# Side-chain edits in a minibinder designed against POP5

The target was ribonuclease P/MRP protein subunit POP5 from Schizosaccharomyces.

Target sequence: MVRFKSRYLLFEVLYPEAKEFFDYPTIPSDSSITTSSLSKIIRTMVAENFGDVGIGKVASSLTVKYFSPNTSTGILRVSRQHFRLAWAALVLIRELYGKPVIIRVVRVSGTIKKAELAAIERNKSEIHNISLMDEPIEV

Starting minibinder sequence: QSEEEEIWKKFLRVQLKALIELLEYFAKDNPAYEKVIRLLESLLSSVDSIDKEEIKEELKEIIENLEELPENSKAFIREFLEGIISQ

The predicted pose of the binder on its target:
């Protein structure tokens, strides 16, 4: 297959140092974490763990499309052929901004719409219709 | 086996180690976590010698052995392992 296709990885950042981790596994992240900083960190993890070959496979297609510090939820776009490489790079991240983390991928989707719907479903009380956030929020 | 399975197994090992480390933190106060830790460690030690489908079946069996855990930790661990099984 030579046709370029993307996969969207819905991921969560978990903080194992939280006292009540199993009661509240999803807590807010540092508000300074951005899609740009995460994309850079993920690319660095790919380069460090999978070398120039690995980064060559994903670099042009790998982009964090969404990240909410309030829900610690993000969406990573990457090529269909190499999305498991990006998945591995995500889980290899063990620290963010000085705090231990566990990053897990909870859904893999073929379209951004499906990933956005999955994020809404998982964080319904924390995210007010991610796909509708392209419009002004009235409430 | 294949490059794709090798990457999947690297992914698996990282996820299993992270889950084990998390559970070890709580095992000091609740020995029910030790049973799950031992199952995960046994799977981790055999990852290189069994194929992907066998690993998925072992993960399903571990999920069936969570019943002694508190409900919130059981739900978290089940979801964590099911995420691995799905991809």
């Amino acid at each position: 297959m030579v046709r370029f296709k993307s996969r969207y990885l819905l991921f969560e950042v978990l903080y194992p140092e939280a006292k009540e981790f199993f009661d509240y596994p999803t807590i807010p992240s540092d508000s300074s974490i951005t899609t740009s900083s995460l994309s850079k960190i993920i690319r660095t993890m790919v380069a460090e763990n999978f070398g120039d070959v690995g980064i060559g496979k994903v670099a042009s297609s790998l982009t964090v499309k969404y990240f909410s510090p309030n829900t610690s939820t993000g969406i990573l776009r990457v090529s269909r052929q190499h999305f498991r490489l990006a998945w591995a790079a995500l889980v290899l991240i063990r620290e963010l901004y000085g705090k231990p983390v566990i990053i897990r991928v909870v859904r893999v989707s073929g379209t951004i719409k499906k990933a956005e719907l999955a994020a809404i479903e998982r964080n319904k009380s924390e995210i007010h219709n991610i796909s509708l956030m392209d419009e002004p929020i009235e409430v | 086996q294949s490059e794709e399975e090798e990457i999947w197994k690297k992914f698996l090992r990282v996820q299993l180690k992270a889950l084990i480390e998390l559970l070890e933190y709580f095992a000091k106060d609740n020995p029910a976590y030790e049973k799950v830790i031992r199952l995960l460690e046994s799977l981790l030690s055999s990852v290189d010698s069994i194929d992907k489908e066998e690993i998925k079946e072992e993960l399903k069996e571990i999920i069936e052995n969570l019943e002694e855990l508190p409900e919130n930790s059981k739900a978290f661990i089940r979801e964590f392992l099911e995420g691995i099984i799905s991809q």

All structures and outcomes below were computational predictions about the interface, and none was measured in a laboratory.

## 1. Binder position 73

Isoleucine in place of Ser73, in the binder's fourth helix, scored below the starting design. Neither sequence was placed on the target with confidence, so no contact could explain the difference. The starting design remained the current lead.

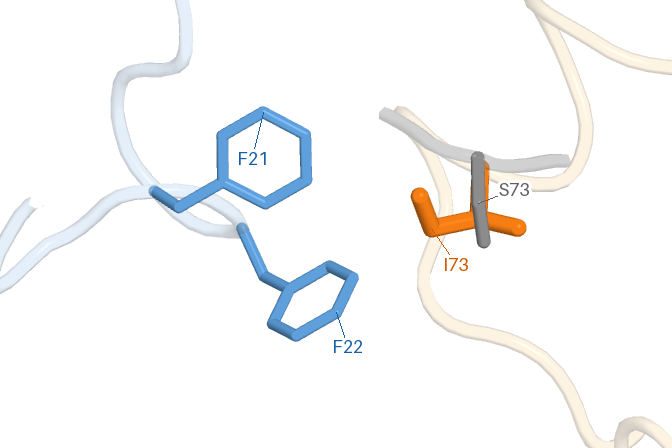
Isoleucine in place of Ser73 near target Phe21 and Phe22, with the old binder overlaid on the new pose and, as in all close-ups, the old side chain gray, the new one orange and target residues blue. Here and below, any dashes link polar atoms that lie close in one sampled model; a bond that most other predictions lack is treated as absent in the text.

## 2. Binder positions 11, 33 and 76

This mutant carried leucine in place of Phe11 (first helix), phenylalanine in place of Tyr33 (second) and leucine in place of Phe76 (fourth). It scored below the current lead. The edits removed two aromatic rings and a hydroxyl, but the pose stayed uncertain and their effects could not be separated.

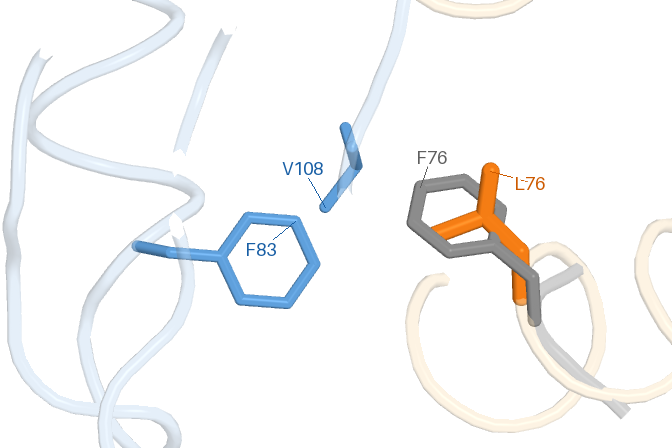
Leucine in place of Phe76 near target Phe83 and Val108, with the old binder overlaid on the new pose.

## 3. Binder positions 10, 22 and 80

Arginine in place of Lys10, lysine in place of Leu22 and leucine in place of Phe80 together scored below the current lead. The mutant added positive charge to the first helix and took a ring from the fourth, but there was no reliable interface from which to infer a cause.

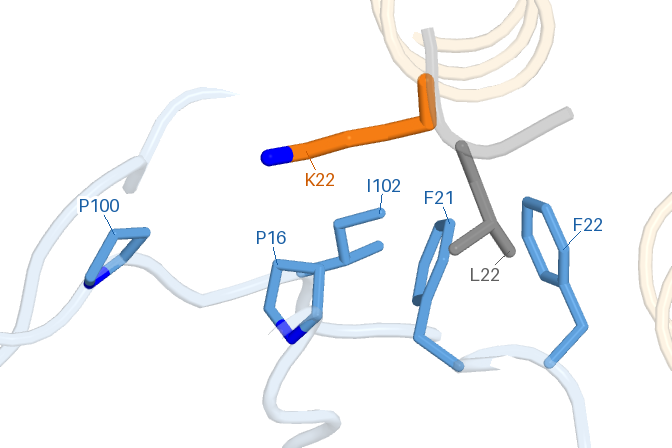
Lysine in place of Leu22, with target Pro16, Phe21, Phe22, Pro100 and Ile102.

## 4. Binder position 79

With aspartate in place of Glu79, the binder scored below the current lead. The edit shortened an acidic side chain on the fourth helix, and the docking position remained unresolved.

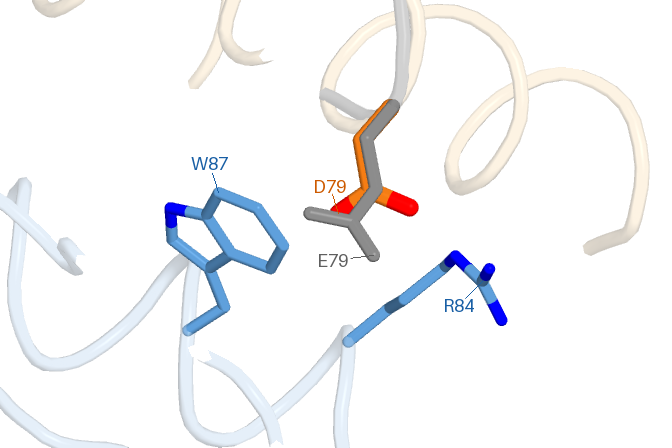
Aspartate in place of Glu79 near target Arg84 and Trp87, with the old binder overlaid on the new pose.

## 5. Binder positions 3, 22 and 79

A mutant with arginine in place of Glu3, phenylalanine in place of Leu22 and aspartate in place of Glu79 also scored below the current lead. It yielded no dependable pose. The two first-helix edits thus failed to rescue Asp79, although their individual effects were unknown.

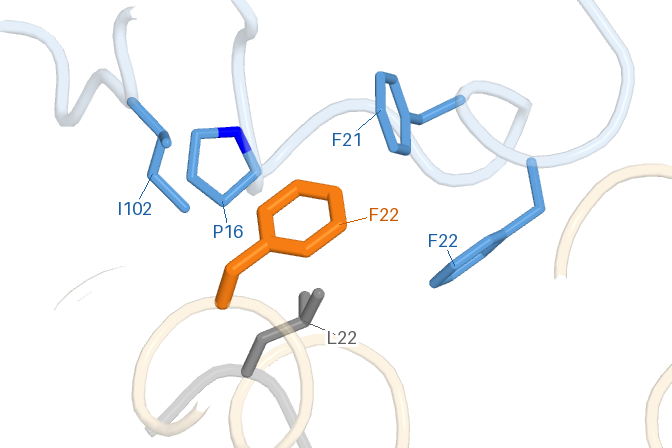
Phenylalanine in place of binder Leu22, with target Pro16, Phe21, Phe22 and Ile102.

## 6. Binder position 25

Arginine in place of Tyr25, in the first helix, scored far above the current lead and replaced it. The binder now adopted a confident pose, in which Arg25 hydrogen-bonded to the backbone of target Pro16 and Ala18 and lay against Glu17. Arginine's long, flexible side chain ends in several hydrogen-bond donors, which probably suited the exposed carbonyls of this loop better than tyrosine's rigid ring and lone hydroxyl.

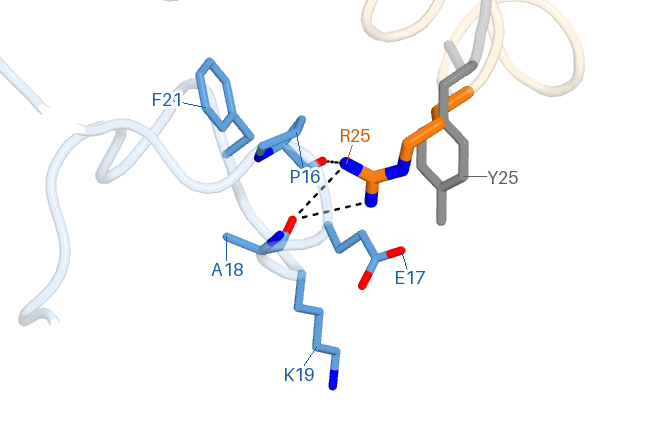
Arginine in place of Tyr25, with target Pro16, Glu17, Ala18, Lys19 and Phe21.

## 7. Binder positions 3, 7 and 25

Arginine in place of Glu3, threonine in place of Ile7 and tyrosine in place of Arg25 gave a mutant that scored far below the current lead. The confident pose disappeared. In the lead, Glu3 had formed a salt bridge with target Lys57, Ile7 had rested on target Leu85, and Arg25 had gripped the loop backbone. Restoring Tyr25 was a likely cause given mutant 6, although the charge reversal and the smaller, polar threonine may have contributed.

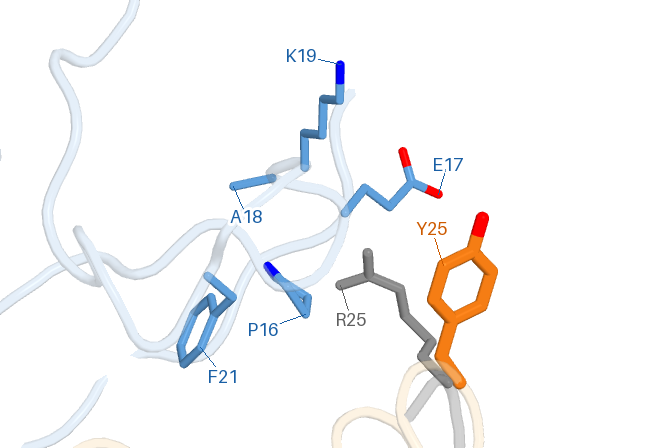
Tyrosine in place of Arg25, overlaid on the earlier pose, with target Pro16, Glu17, Ala18, Lys19 and Phe21.

## 8. Binder position 21

Aspartate in place of Glu21 scored about level with the current lead and was not retained. Both acids formed a salt bridge from the first helix to target Arg94, suggesting that either length could serve. Binder Glu4 stopped packing against target Arg84 at no evident cost.

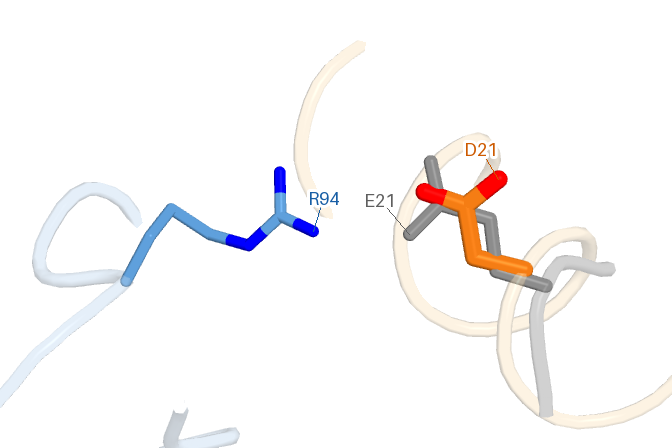
Aspartate in place of Glu21, with target Arg94.

## 9. Binder position 76

The mutant with tyrosine in place of Phe76 scored far below the current lead. Phe76 had packed against target Leu14, Phe21, Phe22, Pro25 and Arg104, whereas the mutant could not be docked with confidence. The added hydroxyl may have been hard to accommodate on this largely nonpolar patch in this particular binder, but no contacts were available to confirm that.

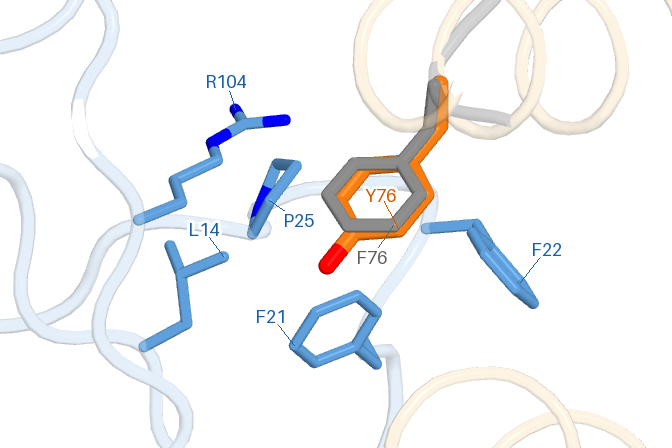
Tyrosine in place of Phe76, overlaid on the earlier pose, with target Leu14, Phe21, Phe22, Pro25 and Arg104.

## 10. Binder position 76

Valine in place of Phe76 likewise scored far below the current lead. Valine still touched target Phe22 and Pro25 but no longer reached Leu14, Phe21 or Arg104. Binder Glu3 and Glu4 also lost their salt bridges to target Lys57 and Arg84, respectively. A small branched side chain apparently could not cover the surface spanned by the ring.

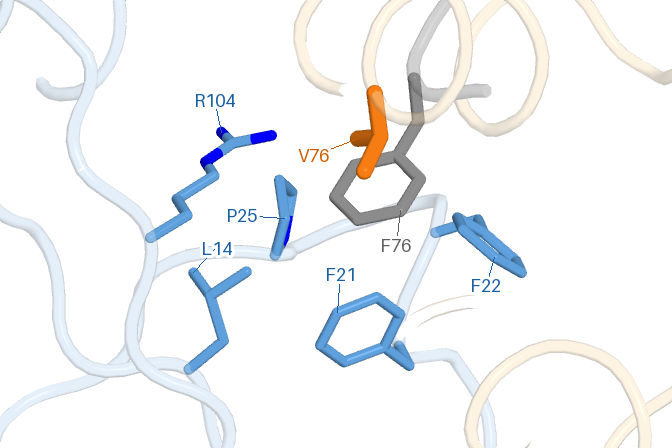
Valine in place of Phe76, with target Leu14, Phe21, Phe22, Pro25 and Arg104.

## 11. Binder positions 3, 15 and 22

Three first-helix edits, valine in place of Glu3, asparagine in place of Gln15 and isoleucine in place of Leu22, scored below the current lead. Val3 gave up the salt bridge to target Lys57, while Asn15 preserved contact with Val91. Ile22 kept target Phe22 but exchanged Pro16 and Phe21 for Ile102.

Elsewhere, binder Phe26 gained target Phe21, binder Glu4 lost target Arg84, and binder Phe80 lost target Ile102. The decline could not be assigned to any one edit.

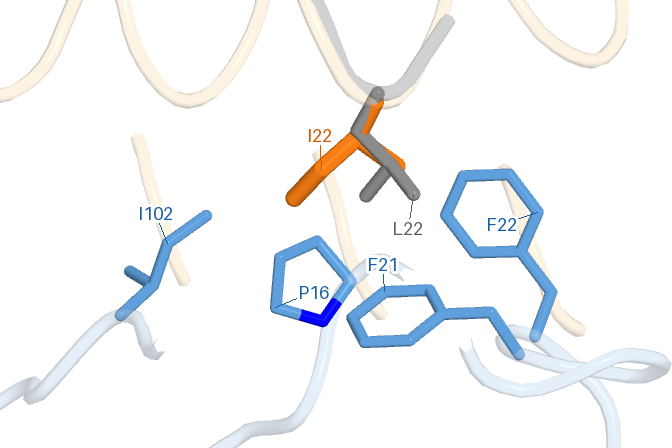
Isoleucine in place of Leu22, with target Pro16, Phe21, Phe22 and Ile102.

## 12. Binder position 79

Tryptophan in place of Glu79 scored below the current lead. Glutamate had formed salt bridges with target Arg104 and Arg122. The indole packed against both arginines as well as Leu14 and Val106, while binder Phe80 lost contact with target Ile102. Broader packing seemingly did not compensate for removing a negative charge from this basic site.

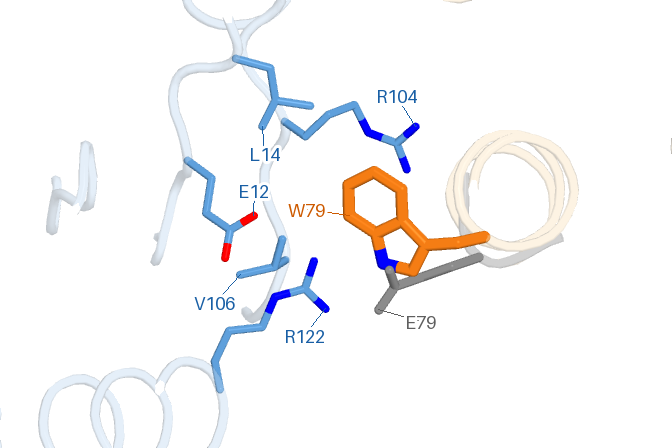
Tryptophan in place of Glu79, with target Glu12, Leu14, Arg104, Val106 and Arg122.

## 13. Binder position 22

With methionine in place of Leu22, the mutant scored far below the current lead. Methionine retained target Phe21 and Phe22 but lost Pro16, and binder Glu4 no longer packed on target Arg84. Leucine's particular shape may have fitted the loop better than a flexible, unbranched chain, although these modest changes did not fully explain so large a drop.

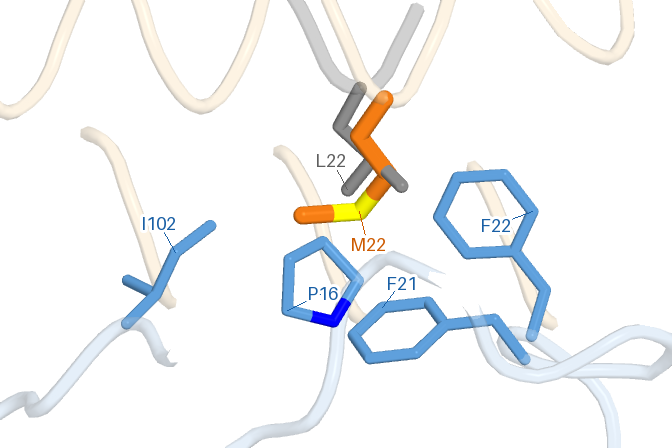
Methionine in place of Leu22, with target Pro16, Phe21, Phe22 and Ile102.

## 14. Binder position 26

Tyrosine in place of Phe26, in the first helix, scored roughly the same as the current lead and was set aside. The ring stayed against target Phe22 and gained a hydrogen bond to the backbone of Phe21. Binder Arg25 added another to the backbone of target Glu17. These bonds brought no net benefit, perhaps because they merely replaced bonds to water.

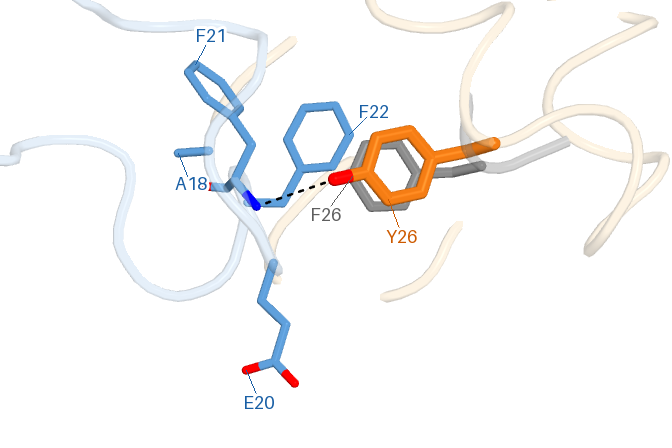
Tyrosine in place of Phe26, with target Ala18, Glu20, Phe21 and Phe22.

## 15. Binder position 83

Leucine in place of Gly83, in the fourth helix, scored far above the current lead and was carried forward. Glycine had made no lasting contact, whereas leucine packed against target Trp87, Val105 and Val106. It probably filled an empty hydrophobic space, and its greater helix propensity may also have helped.

Binder Trp8 and Phe11 gained contact with target Arg84, and binder Val14 with target Ala88. The salt bridges from binder Glu3 and Glu4 were lost, suggesting that they were dispensable here.

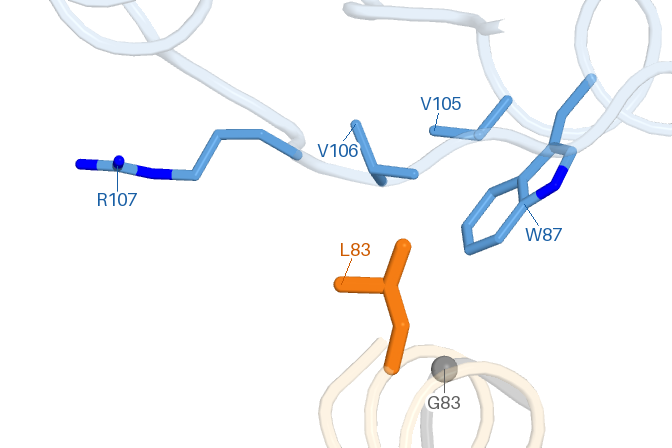
Leucine in place of Gly83, with target Trp87, Val105, Val106 and Arg107.

## 16. Binder positions 11, 76 and 80

Tryptophan in place of Phe11, tyrosine in place of Phe76 and glutamine in place of Phe80 together scored above the current lead, and all three were kept. Trp11 preserved packing on target Arg84 and Trp87, and Tyr76 on Leu14, Phe21, Phe22 and Arg104. Gln80 still lay against target Arg104 and added a hydrogen bond to the backbone of Val105, which a phenyl ring could not supply. Binder Glu3 regained its salt bridge to target Lys57.

No edit could be credited alone. Tyr76 had been strongly disfavored in mutant 9, so its acceptance here probably depended on the other changes, such as Gln80 or Leu83.

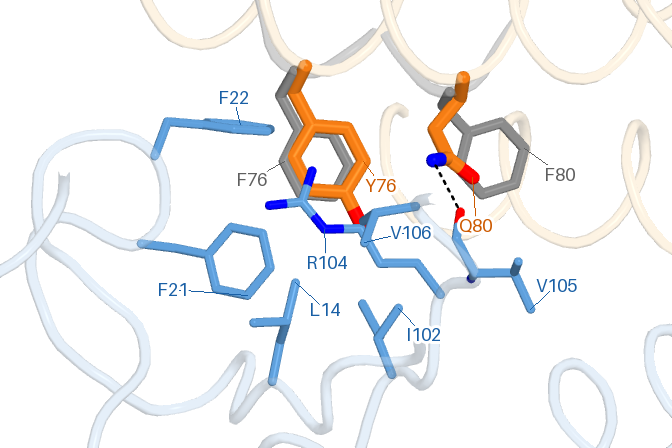
Tyrosine in place of Phe76 and glutamine in place of Phe80, with target Leu14, Phe21, Phe22, Ile102, Arg104, Val105 and Val106.

## 17. Binder positions 14, 73 and 83

The combination of tryptophan in place of Val14, tyrosine in place of Ser73 and methionine in place of Leu83 scored far below the current lead. Trp14 kept target Ala88 and reached Phe50 but lost Val91 and Leu92. Tyr73 touched target Phe22, as serine had, and Met83 kept target Trp87 and Val106 while trading Val105 for Arg107.

Binder Asn72 lost its hydrogen bond to target Asp23, and binder Tyr76 and Gln80 lost their packing on target Phe21 and Arg104, respectively. The bulkier residues may have displaced the helices, but none was tested alone.

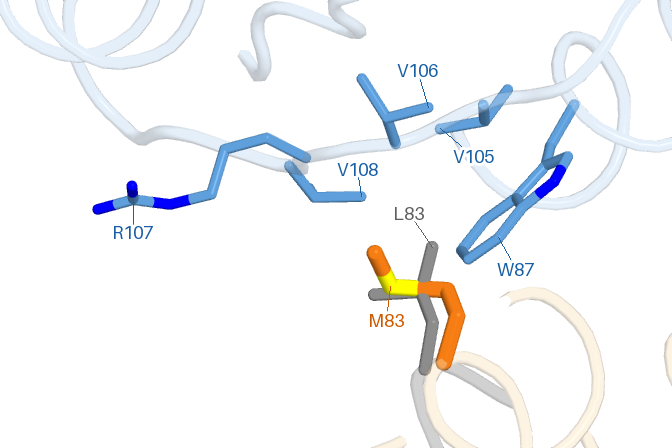
Methionine in place of Leu83, with target Trp87, Val105, Val106, Arg107 and Val108.

## 18. Binder position 33

Methionine in place of Tyr33, in the second helix, scored on a par with the current lead and was not adopted. Tyrosine had only grazed target Phe22, whereas methionine packed against it, and binder Glu21 gained packing on target Arg94. These gains may have been offset as binder Leu22, Glu3 and Gln87 lost contact with target Phe22, Lys57 and Val108, respectively.

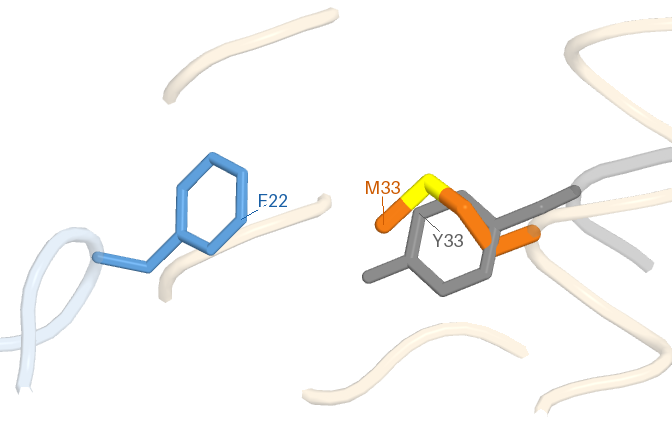
Methionine in place of Tyr33, with target Phe22.

## 19. Binder position 26

Isoleucine in place of Phe26 scored about even with the current lead, which was retained. Isoleucine kept target Phe22 but lost Phe21, as did binder Tyr76. Binder Lys52 also ceased to sit near the like-charged target Arg84, possibly balancing those losses. Position 26 therefore did not appear to require a ring.

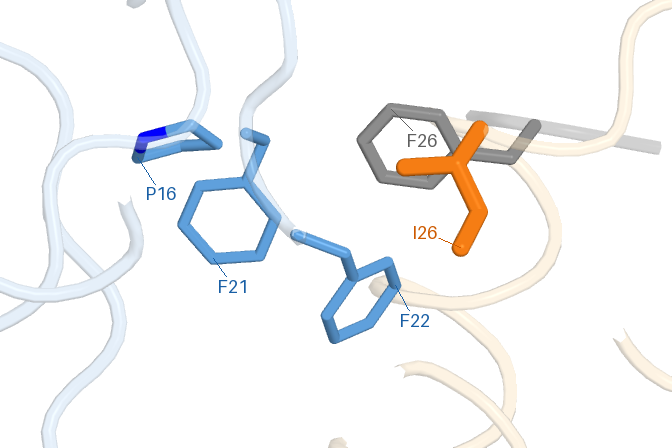
Isoleucine in place of Phe26, with target Pro16, Phe21 and Phe22.

## Final design and target preferences

Mutant 16 was the best design overall and scored far above the start, with a confident predicted interface. It differed from the starting sequence by Trp11, Arg25, Tyr76, Gln80 and Leu83.

Final sequence: QSEEEEIWKKWLRVQLKALIELLERFAKDNPAYEKVIRLLESLLSSVDSIDKEEIKEELKEIIENLEELPENSKAYIREQLELIISQ

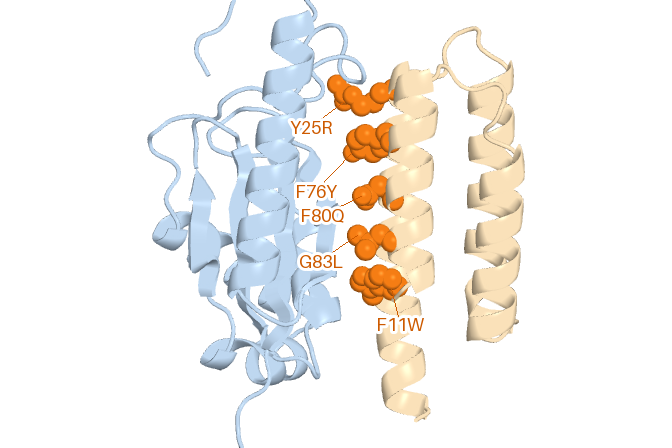
The final complex, with the target pale blue, the binder pale orange and side chains that differ from the start shown as orange spheres.

The predictions favored an interface carried by the binder's first and fourth helices, with the largest gains at positions 25 and 83. Position 25 favored arginine beside the target's Pro16 loop, although its initial backbone hydrogen bonds gave way to packing in the final model. Position 83 favored leucine against target Trp87, Val105 and Val106.

The target's Phe21 and Phe22 were best served by leucine at binder position 22 and an aromatic ring at 76. The models also favored acids at binder positions 79, facing target Arg104 and Arg122, and 21, facing target Arg94. Binder Val14 covered target Ala88, Val91 and Leu92. Trp11 against target Arg84 and Trp87, Tyr76, and Gln80 at the target's Val105 backbone were supported only as a set, while positions 26 and 33 tolerated the substitutions tried.

The predictions argued against methionine at 22, tyrosine at 25, valine at 76, tryptophan at 79, and the combination of Trp14, Tyr73 and Met83. Tyrosine at 76 was disfavored without its accompanying edits. Overall, they favored filling empty hydrophobic space while preserving shape and charge matches, and an added contact was not in itself enough to improve a design.